# A nanobody against Gar1, substitution by substitution

A phenylalanine on a β-strand, with loops nearby, marked this site on archaeal Gar1, a protein of the H/ACA RNA-protein complex.

Target sequence: MKTVGVLTAISRRGELIVKLKEEYRGEKVAFDFRGTPVGEVRRVTGPVNSPYLILRCLLKDPNQLNRLLGRELFLGPESVKRRRVRRKLKESERDGRRRL

Starting nanobody: EVQLVESGGGLVRAGGSLRLSCAASLRSPDIVIFKFGWFRQDPGKEREFVAAISFFTDYTSYPDSVKGRFTISKDNARNAVYLQMNNLKPEDTAVYYCAVEGYWLTLGEELDYWGQGTQVTVSS

Predicted complex (target, then binder):
Amino acid sequence: MKTVGVLTAISRRGELIVKLKEEYRGEKVAFDFRGTPVGEVRRVTGPVNSPYLILRCLLKDPNQLNRLLGRELFLGPESVKRRRVRRKLKESERDGRRRL
Amino acid sequence: EVQLVESGGGLVRAGGSLRLSCAASLRSPDIVIFKFGWFRQDPGKEREFVAAISFFTDYTSYPDSVKGRFTISKDNARNAVYLQMNNLKPEDTAVYYCAVEGYWLTLGEELDYWGQGTQVTVSS
């Protein structure tokens, strides 16, 4: 199950202000409708049943960001299980399309 | 890290169908998987995007070359993705790779993973 919020504003510092329609359940990342990560949750404020989330913006292109104003964003689940982890970075390769 | 296991490839005559499966094994609690997909590649050629599906929104994307013939689907509970390939043509012959995109929370970076690939051969 996923939580939905609306990108209501962008702060002077470039933070994303997202209003949730329900309680915040600790999700760490917000995505646009296509599944692209757009923000990482930093703070929560306001009413428990419909809070505002303050996100660090992950998008570099201001035109892409501006198109999201007023639109729904989708919060990912809480982080996956903690485990002993071998982090492995995979380079996006030259293949005509670098990302899904 | 994420490990991917593809299955379902094989030899089929033109006009036939195959269903590819890919299971993802999560080994990092700090990585949020947000997109699944398939790429394909002939030897000596560039990798071609085939299909993608969003983990959270179910949004799907296909290039024109497969639109209407291929269908991607997922099972979030199993961390699995599937590719139904119908009306196969000889030009669909390739190694098909399952791919996932994840966001690494502690580094604040996106990560890409894909498997070893499964061969699909479509004979005339």

Every structure and outcome here reflects how a prediction model saw the interface, and none was measured in a laboratory. Numbering runs sequentially along each chain, without an antibody scheme. Residues belong to the binder unless assigned to the target, Gar1.

## Step 1: p.Phe56Met/p.Gly108Glu

Phe56 in CDR2 lay against target Phe31, Gly76 and Pro77, its backbone hydrogen-bonded to target Lys2. Gly108 in CDR3 grazed target Arg56. The pair ranked worse than the start and was dropped. No reliable pose emerged, though losing the ring may have cost packing.

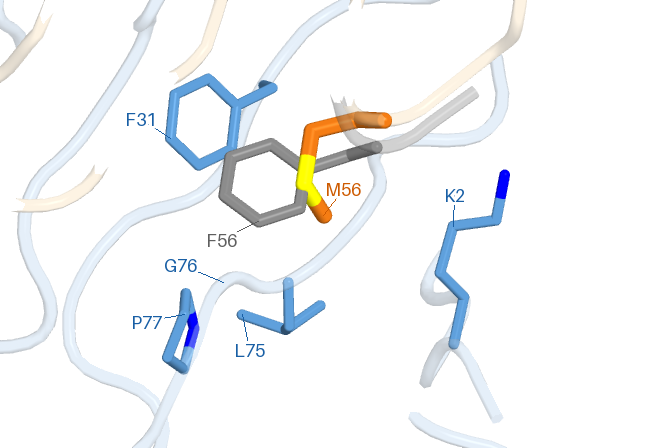
p.Phe56Met near target Phe31, Gly76 and Pro77, with the old side chain gray, the new orange and the target blue. Here and below, any dashes link polar atoms that lie close in one sampled model; some don't hold up in repeat predictions, and the text doesn't count them.

## Step 2: p.Asp112Glu

Asp112 in CDR3 only brushed target Lys90, Ser92 and Arg98. Glutamate ranked better, giving a new lead. It rested against target Arg97, perhaps through its longer reach, while the pose shifted and Phe49 and Ala99 left target Leu100.

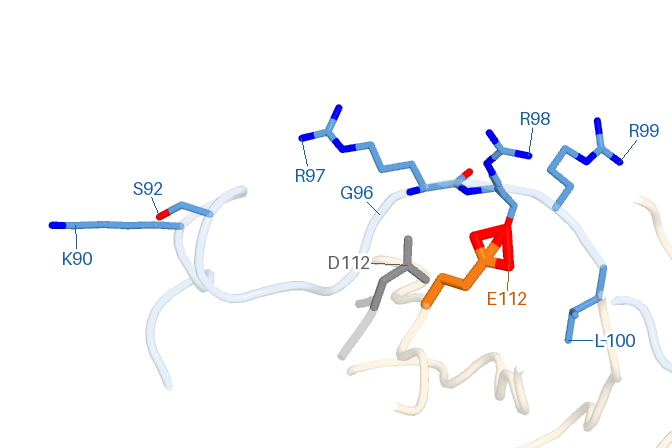
p.Asp112Glu near target Lys90, Ser92, Arg97 and Arg98.

## Step 3: p.Phe56Tyr

Phe56 still covered target Phe31, Gly76 and Pro77. Tyrosine was predicted to boost binding and was kept. Its ring held the same partners, while Glu109 gained a salt bridge to target Arg94 and Glu112 met target Arg99. The hydroxyl's own contribution was unclear.

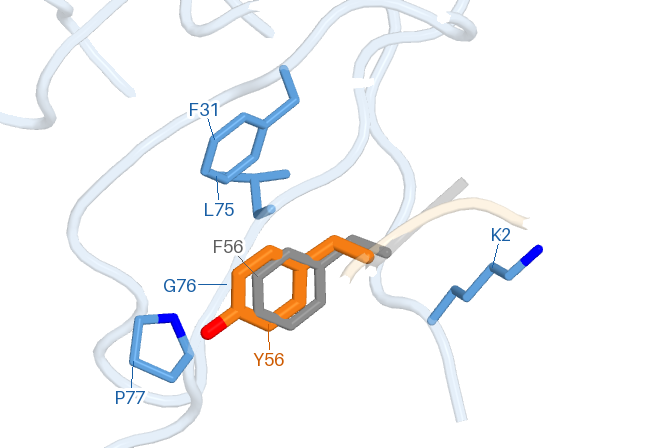
p.Phe56Tyr beside target Phe31, Gly76 and Pro77.

## Step 4: p.Val32Ile/p.Ser54Ala/p.Trp104Asn

Val32 in CDR1 touched target Pro77, Ser54 in CDR2 hydrogen-bonded to target Arg34's backbone, and Trp104 in CDR3 lay along target Leu89, Lys90 and Glu91. The trio ranked higher and was carried forward.

In a shifted pose, Ile32 retained target Pro77, Ala54 skimmed target Arg34 and Gly35, and Asn104 had no lasting partner. The contacts gained in step 3 disappeared. Isoleucine may have fitted the proline more snugly, but no single substitution could be credited.

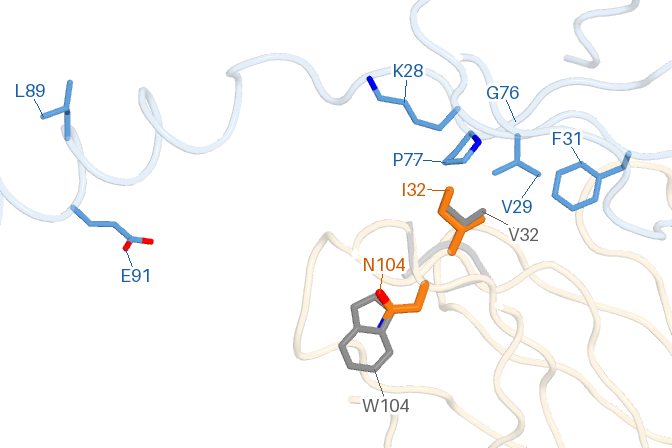
p.Val32Ile/p.Trp104Asn with target Pro77, Leu89 and Glu91.

## Step 5: p.Lys35Asp

Lys35 in CDR1 lightly touched target Arg34 and Gly35. Aspartate ranked far worse, so the current lead stayed. The variant could not be placed reliably. Such faint contacts hardly explained the loss, although reversing the charge may have disturbed the surrounding loops.

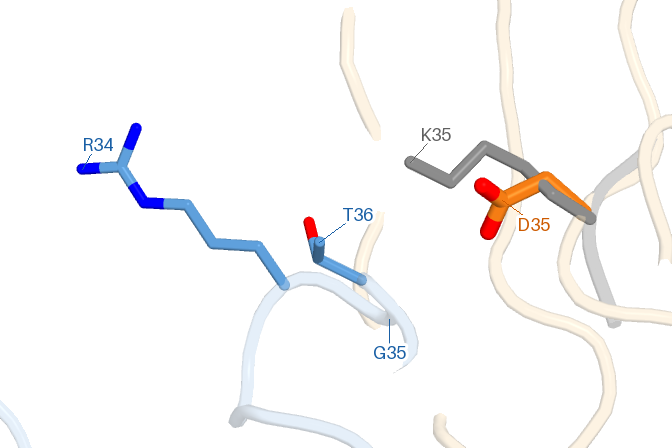
p.Lys35Asp laid onto the earlier pose, near target Arg34, Gly35 and Thr36.

## Step 6: p.Thr57Tyr/p.Tyr103Phe

Thr57 in CDR2 nestled against target Phe33 and Phe74, with hydrogen bonds to target Lys2 and target Phe33's backbone. Tyr103 in CDR3 touched target Val29 and Leu58 and hydrogen-bonded to target Glu40 and Arg56.

Predicted to diminish binding sharply, the pair was discarded. Its pose was uncertain. Phenylalanine lacks tyrosine's hydrogen-bonding hydroxyl, and a ring at 57 may have been too bulky; either could have been responsible.

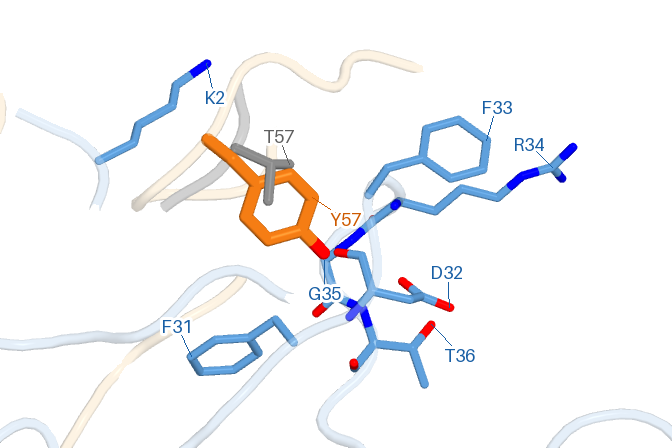
p.Thr57Tyr laid onto the earlier pose, near target Lys2 and Phe33.

## Step 7: p.Tyr59Ala/p.Leu105Trp

Tyr59 in CDR2 leaned on target Phe33 and Arg34, and Leu105 in CDR3 on target Lys28 and Glu40. The variant ranked far lower and was set aside. It gave no dependable pose, leaving lost packing at 59 and crowding at 105 as possible causes.

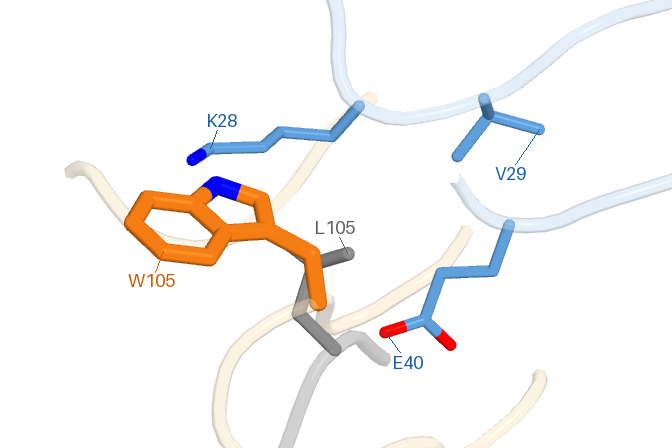
p.Leu105Trp laid onto the earlier pose, near target Lys28, Val29 and Glu40.

## Step 8: p.Glu110Asn/p.Leu111Glu

In CDR3, Glu110 rested on target Pro37, while Leu111 had no regular partner. This design ranked better and became the current lead. Asn110 only grazed the proline and Glu111 stayed free of Gar1, so contacts did not explain the gain.

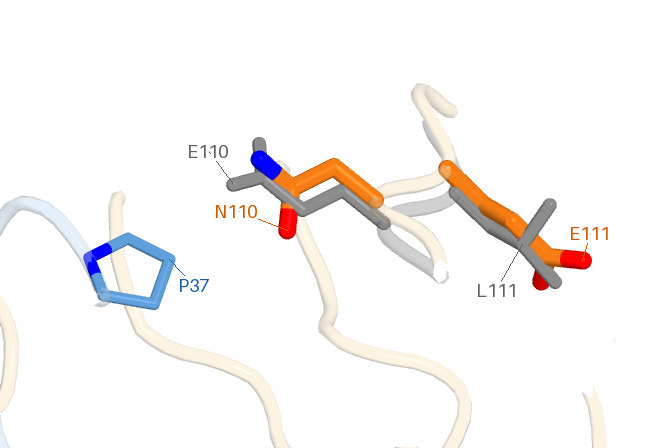
p.Glu110Asn/p.Leu111Glu near target Pro37.

## Step 9: p.Phe34Tyr/p.Thr106Asp

Phe34 in CDR1 sat against target Phe31 and Pro37; Thr106 in CDR3 made no consistent contact. The ranking hardly moved, and neither substitution was kept. In a shifted pose, Tyr34 preserved the ring's contacts and Asp106 reached target Val85, apparently without net benefit.

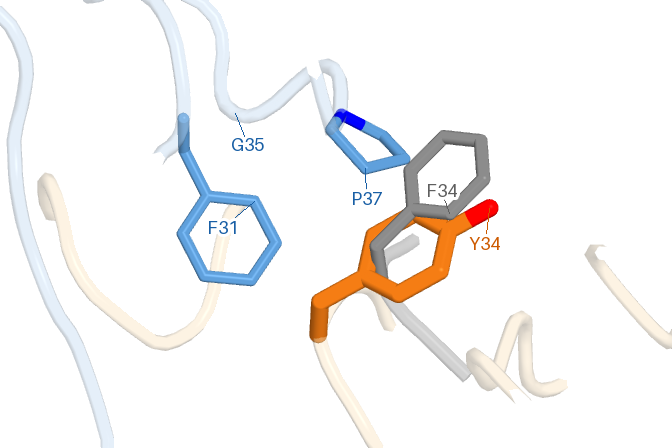
p.Phe34Tyr beside target Phe31, Gly35 and Pro37.

## Step 10: p.Phe34Tyr

Here Phe34, on target Phe31 and Pro37, changed alone. The variant ranked about level with the current lead, which stayed. Tyr34 held both partners despite a shift in pose, suggesting that the ring did the work and the hydroxyl was merely tolerated.

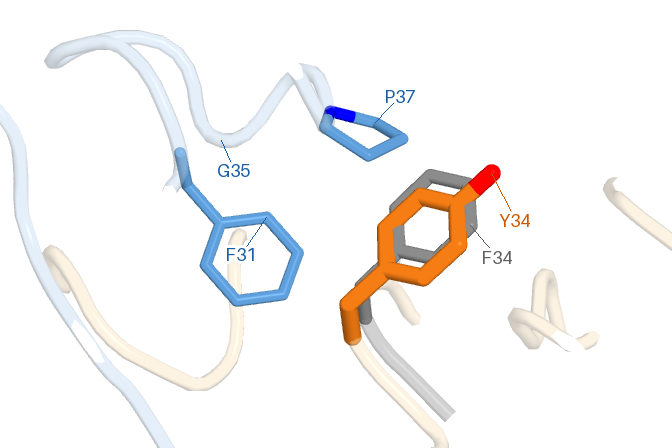
p.Phe34Tyr with target Phe31, Gly35 and Pro37.

## Step 11: p.Asp30Ser

Asp30 in CDR1 had no stable contact with Gar1. Serine left predicted binding essentially unchanged and was not adopted. The pose moved, but Ser30 found no partner either, as might be expected outside the interface.

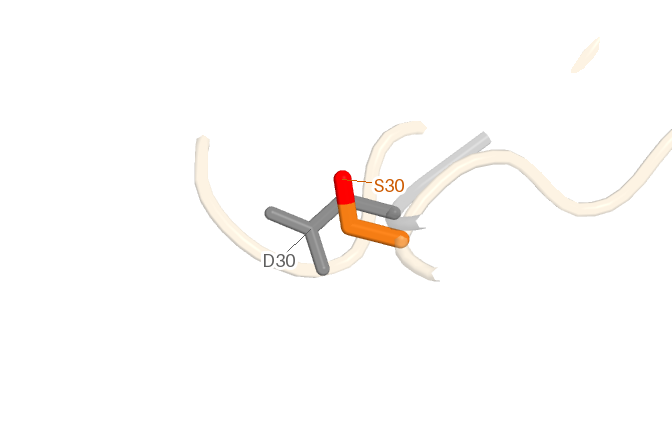
p.Asp30Ser, with no target residue close enough to draw.

## Step 12: p.Thr57Trp

Thr57 touched target Phe33 and Phe74 and hydrogen-bonded to the former's backbone. Tryptophan ranked far worse and was rejected. It kept those contacts and added target Phe31, Arg34 and Gly35, but in a different pose. The large ring probably could not fit the original arrangement, showing that more contacts need not mean a better design.

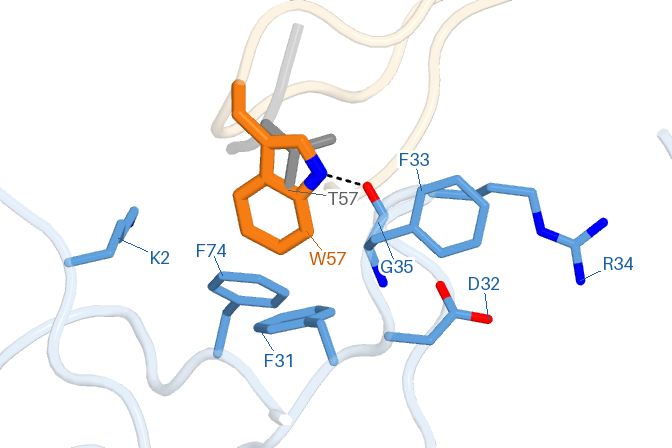
p.Thr57Trp near target Phe31, Phe33 and Phe74, with the old binder laid onto the new pose.

## Step 13: p.Tyr56Val/p.Tyr59Asp

Tyr56 covered target Phe31, Gly76 and Pro77, and Tyr59 met target Phe33 and Arg34. The pair ranked far lower and was dropped.

The nanobody docked differently. Val56 traded target Pro77 for target Lys2 and Phe74, while Asp59 kept its neighbors and formed a salt bridge with target Arg34. Charge pairing apparently could not make up for the missing rings.

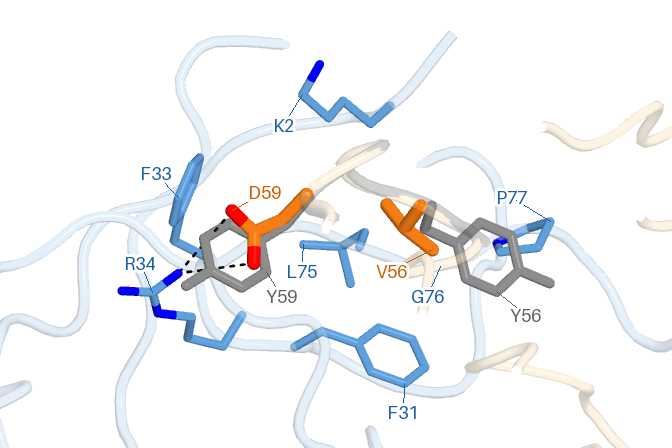
p.Tyr56Val/p.Tyr59Asp near target Phe31, Phe33 and Arg34, with the old binder laid onto the new pose.

## Step 14: p.Phe36Met/p.Phe55Arg

Neither Phe36 in CDR1 nor Phe55 in CDR2 consistently touched Gar1. Together the substitutions were predicted to boost binding, and both entered the current lead.

The new side chains also lacked steady partners. As the pose shifted, however, Lys35 gained a hydrogen bond to target Arg34's backbone, and Gly108 lost its backbone bond to target Arg56. The benefit was probably indirect, perhaps through loop positioning.

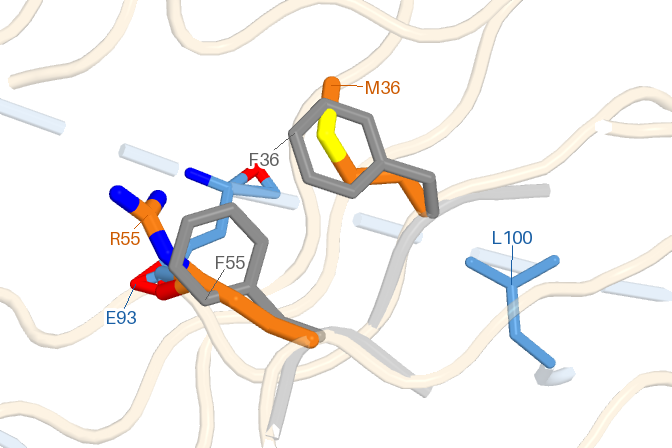
p.Phe36Met/p.Phe55Arg with target Glu93 and Leu100, the old binder laid onto the new pose.

## Step 15: p.Phe34Trp/p.Tyr56Leu

Phe34 and Tyr56 shared target Phe31; the former also touched target Pro37, the latter target Gly76 and Pro77. This variant ranked far below the current lead and was discarded.

Trp34 added target Thr36, and Leu56 exchanged target Pro77 for target Lys2 and Phe74. The shifted pose brought contacts elsewhere but broke Lys35's hydrogen bond. Extra bulk at 34, the lost ring at 56, or both may have spoiled the fit.

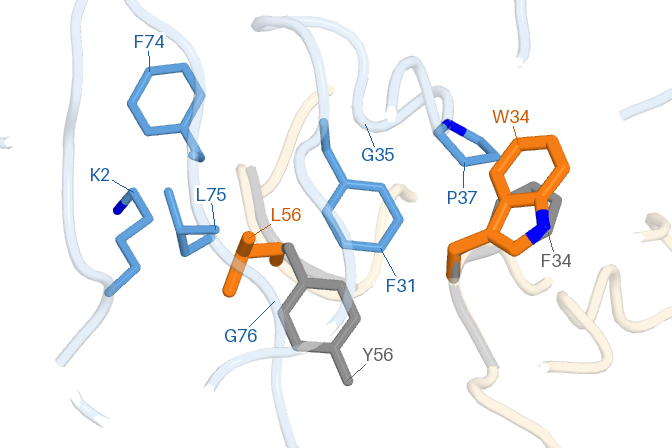
p.Phe34Trp/p.Tyr56Leu near target Phe31, Pro37 and Phe74, with the old binder laid onto the new pose.

## Step 16: p.Asp30Ser/p.Phe34Tyr/p.Gly102Ala

Asp30 and CDR3's Gly102 had no lasting partners, whereas Phe34 lay on target Phe31 and Pro37. The trio ranked about the same and was not retained. Although the pose shifted, Tyr34 kept those contacts and Ser30 and Ala102 gained none, which likely explained the tie.

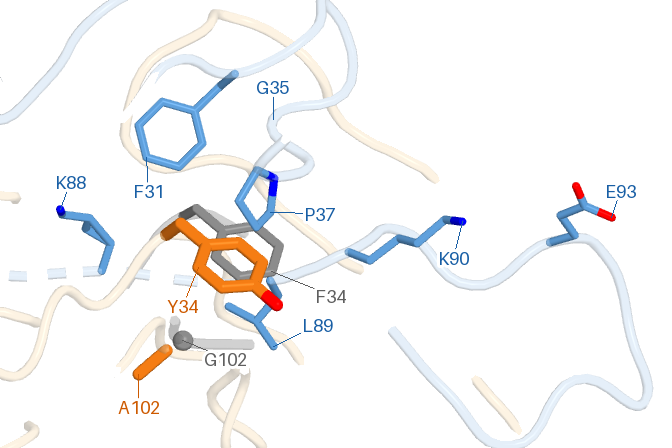
p.Phe34Tyr/p.Gly102Ala with target Phe31, Pro37 and Leu89.

## Step 17: p.Ala54Tyr/p.Ala99Met

Ala54 skimmed target Arg34 and Gly35, while Ala99 in CDR3 had no steady partner. The pair ranked worse, leaving the current lead in place.

Tyr54 pressed against both target residues, and Met99 found no partner. In the shifted pose, Thr57's hydrogen bond moved from target Phe33 to target Arg34, Lys35 lost its bond, and Tyr56 left target Gly76 while bonding to target Lys2. Bulk at 54 may have displaced CDR2, though Met99 could also have contributed.

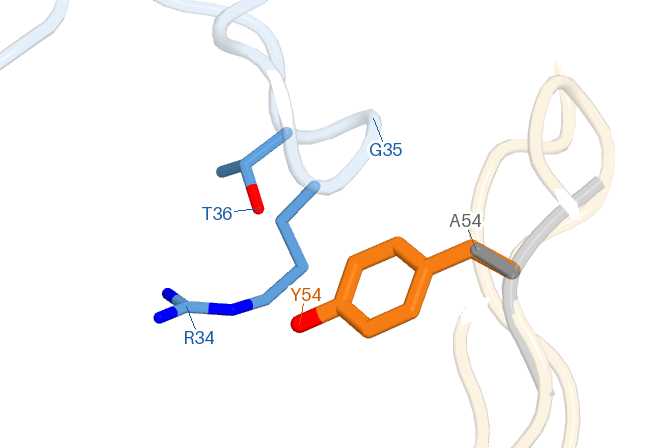
p.Ala54Tyr near target Arg34, Gly35 and Thr36, with the old binder laid onto the new pose.

## What Gar1 wants from a binder

The best design came from step 14 and ranked far better than the start, with a confidently predicted interface. It combined the substitutions of steps 2, 3, 4, 8 and 14.

Final sequence: EVQLVESGGGLVRAGGSLRLSCAASLRSPDIIIFKMGWFRQDPGKEREFVAAIARYTDYTSYPDSVKGRFTISKDNARNAVYLQMNNLKPEDTAVYYCAVEGYNLTLGENEEYWGQGTQVTVSS

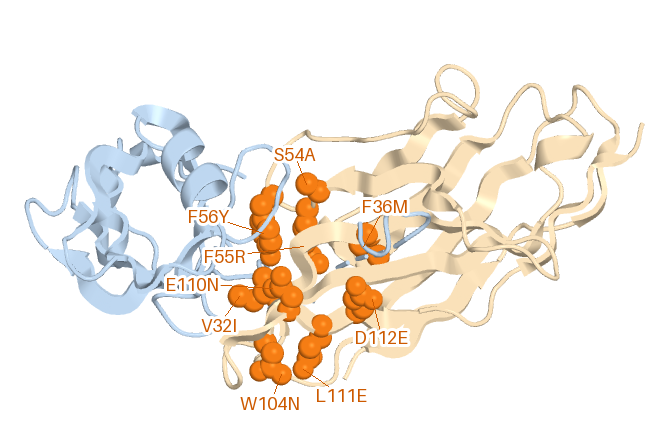
The final complex, with Gar1 pale blue, the nanobody pale orange and side chains that differ from the start as orange spheres.

The predictions favored aromatic rings around target Phe31: tyrosine at binder position 56 and phenylalanine or tyrosine at 34, with Ile32 against target Pro77. Along the loop holding target Phe33 and Arg34, they favored a small, hydrogen-bonding Thr57, an aromatic Tyr59 and a lysine at 35. On the neighboring strands, Tyr103 hydrogen-bonded to target Glu40 and Arg56, and aliphatic Leu105 lay against target Lys28 and Glu40. The preferences at 32, 59, 103 and 105 rested only on combined substitutions.

The clearest things to avoid were aspartate at 35 and a bulky ring at 57. Less directly, the predictions disfavored removing the rings at 56 or 59, losing Tyr103's hydroxyl, or placing tryptophan at 34 or 105 or tyrosine at 54.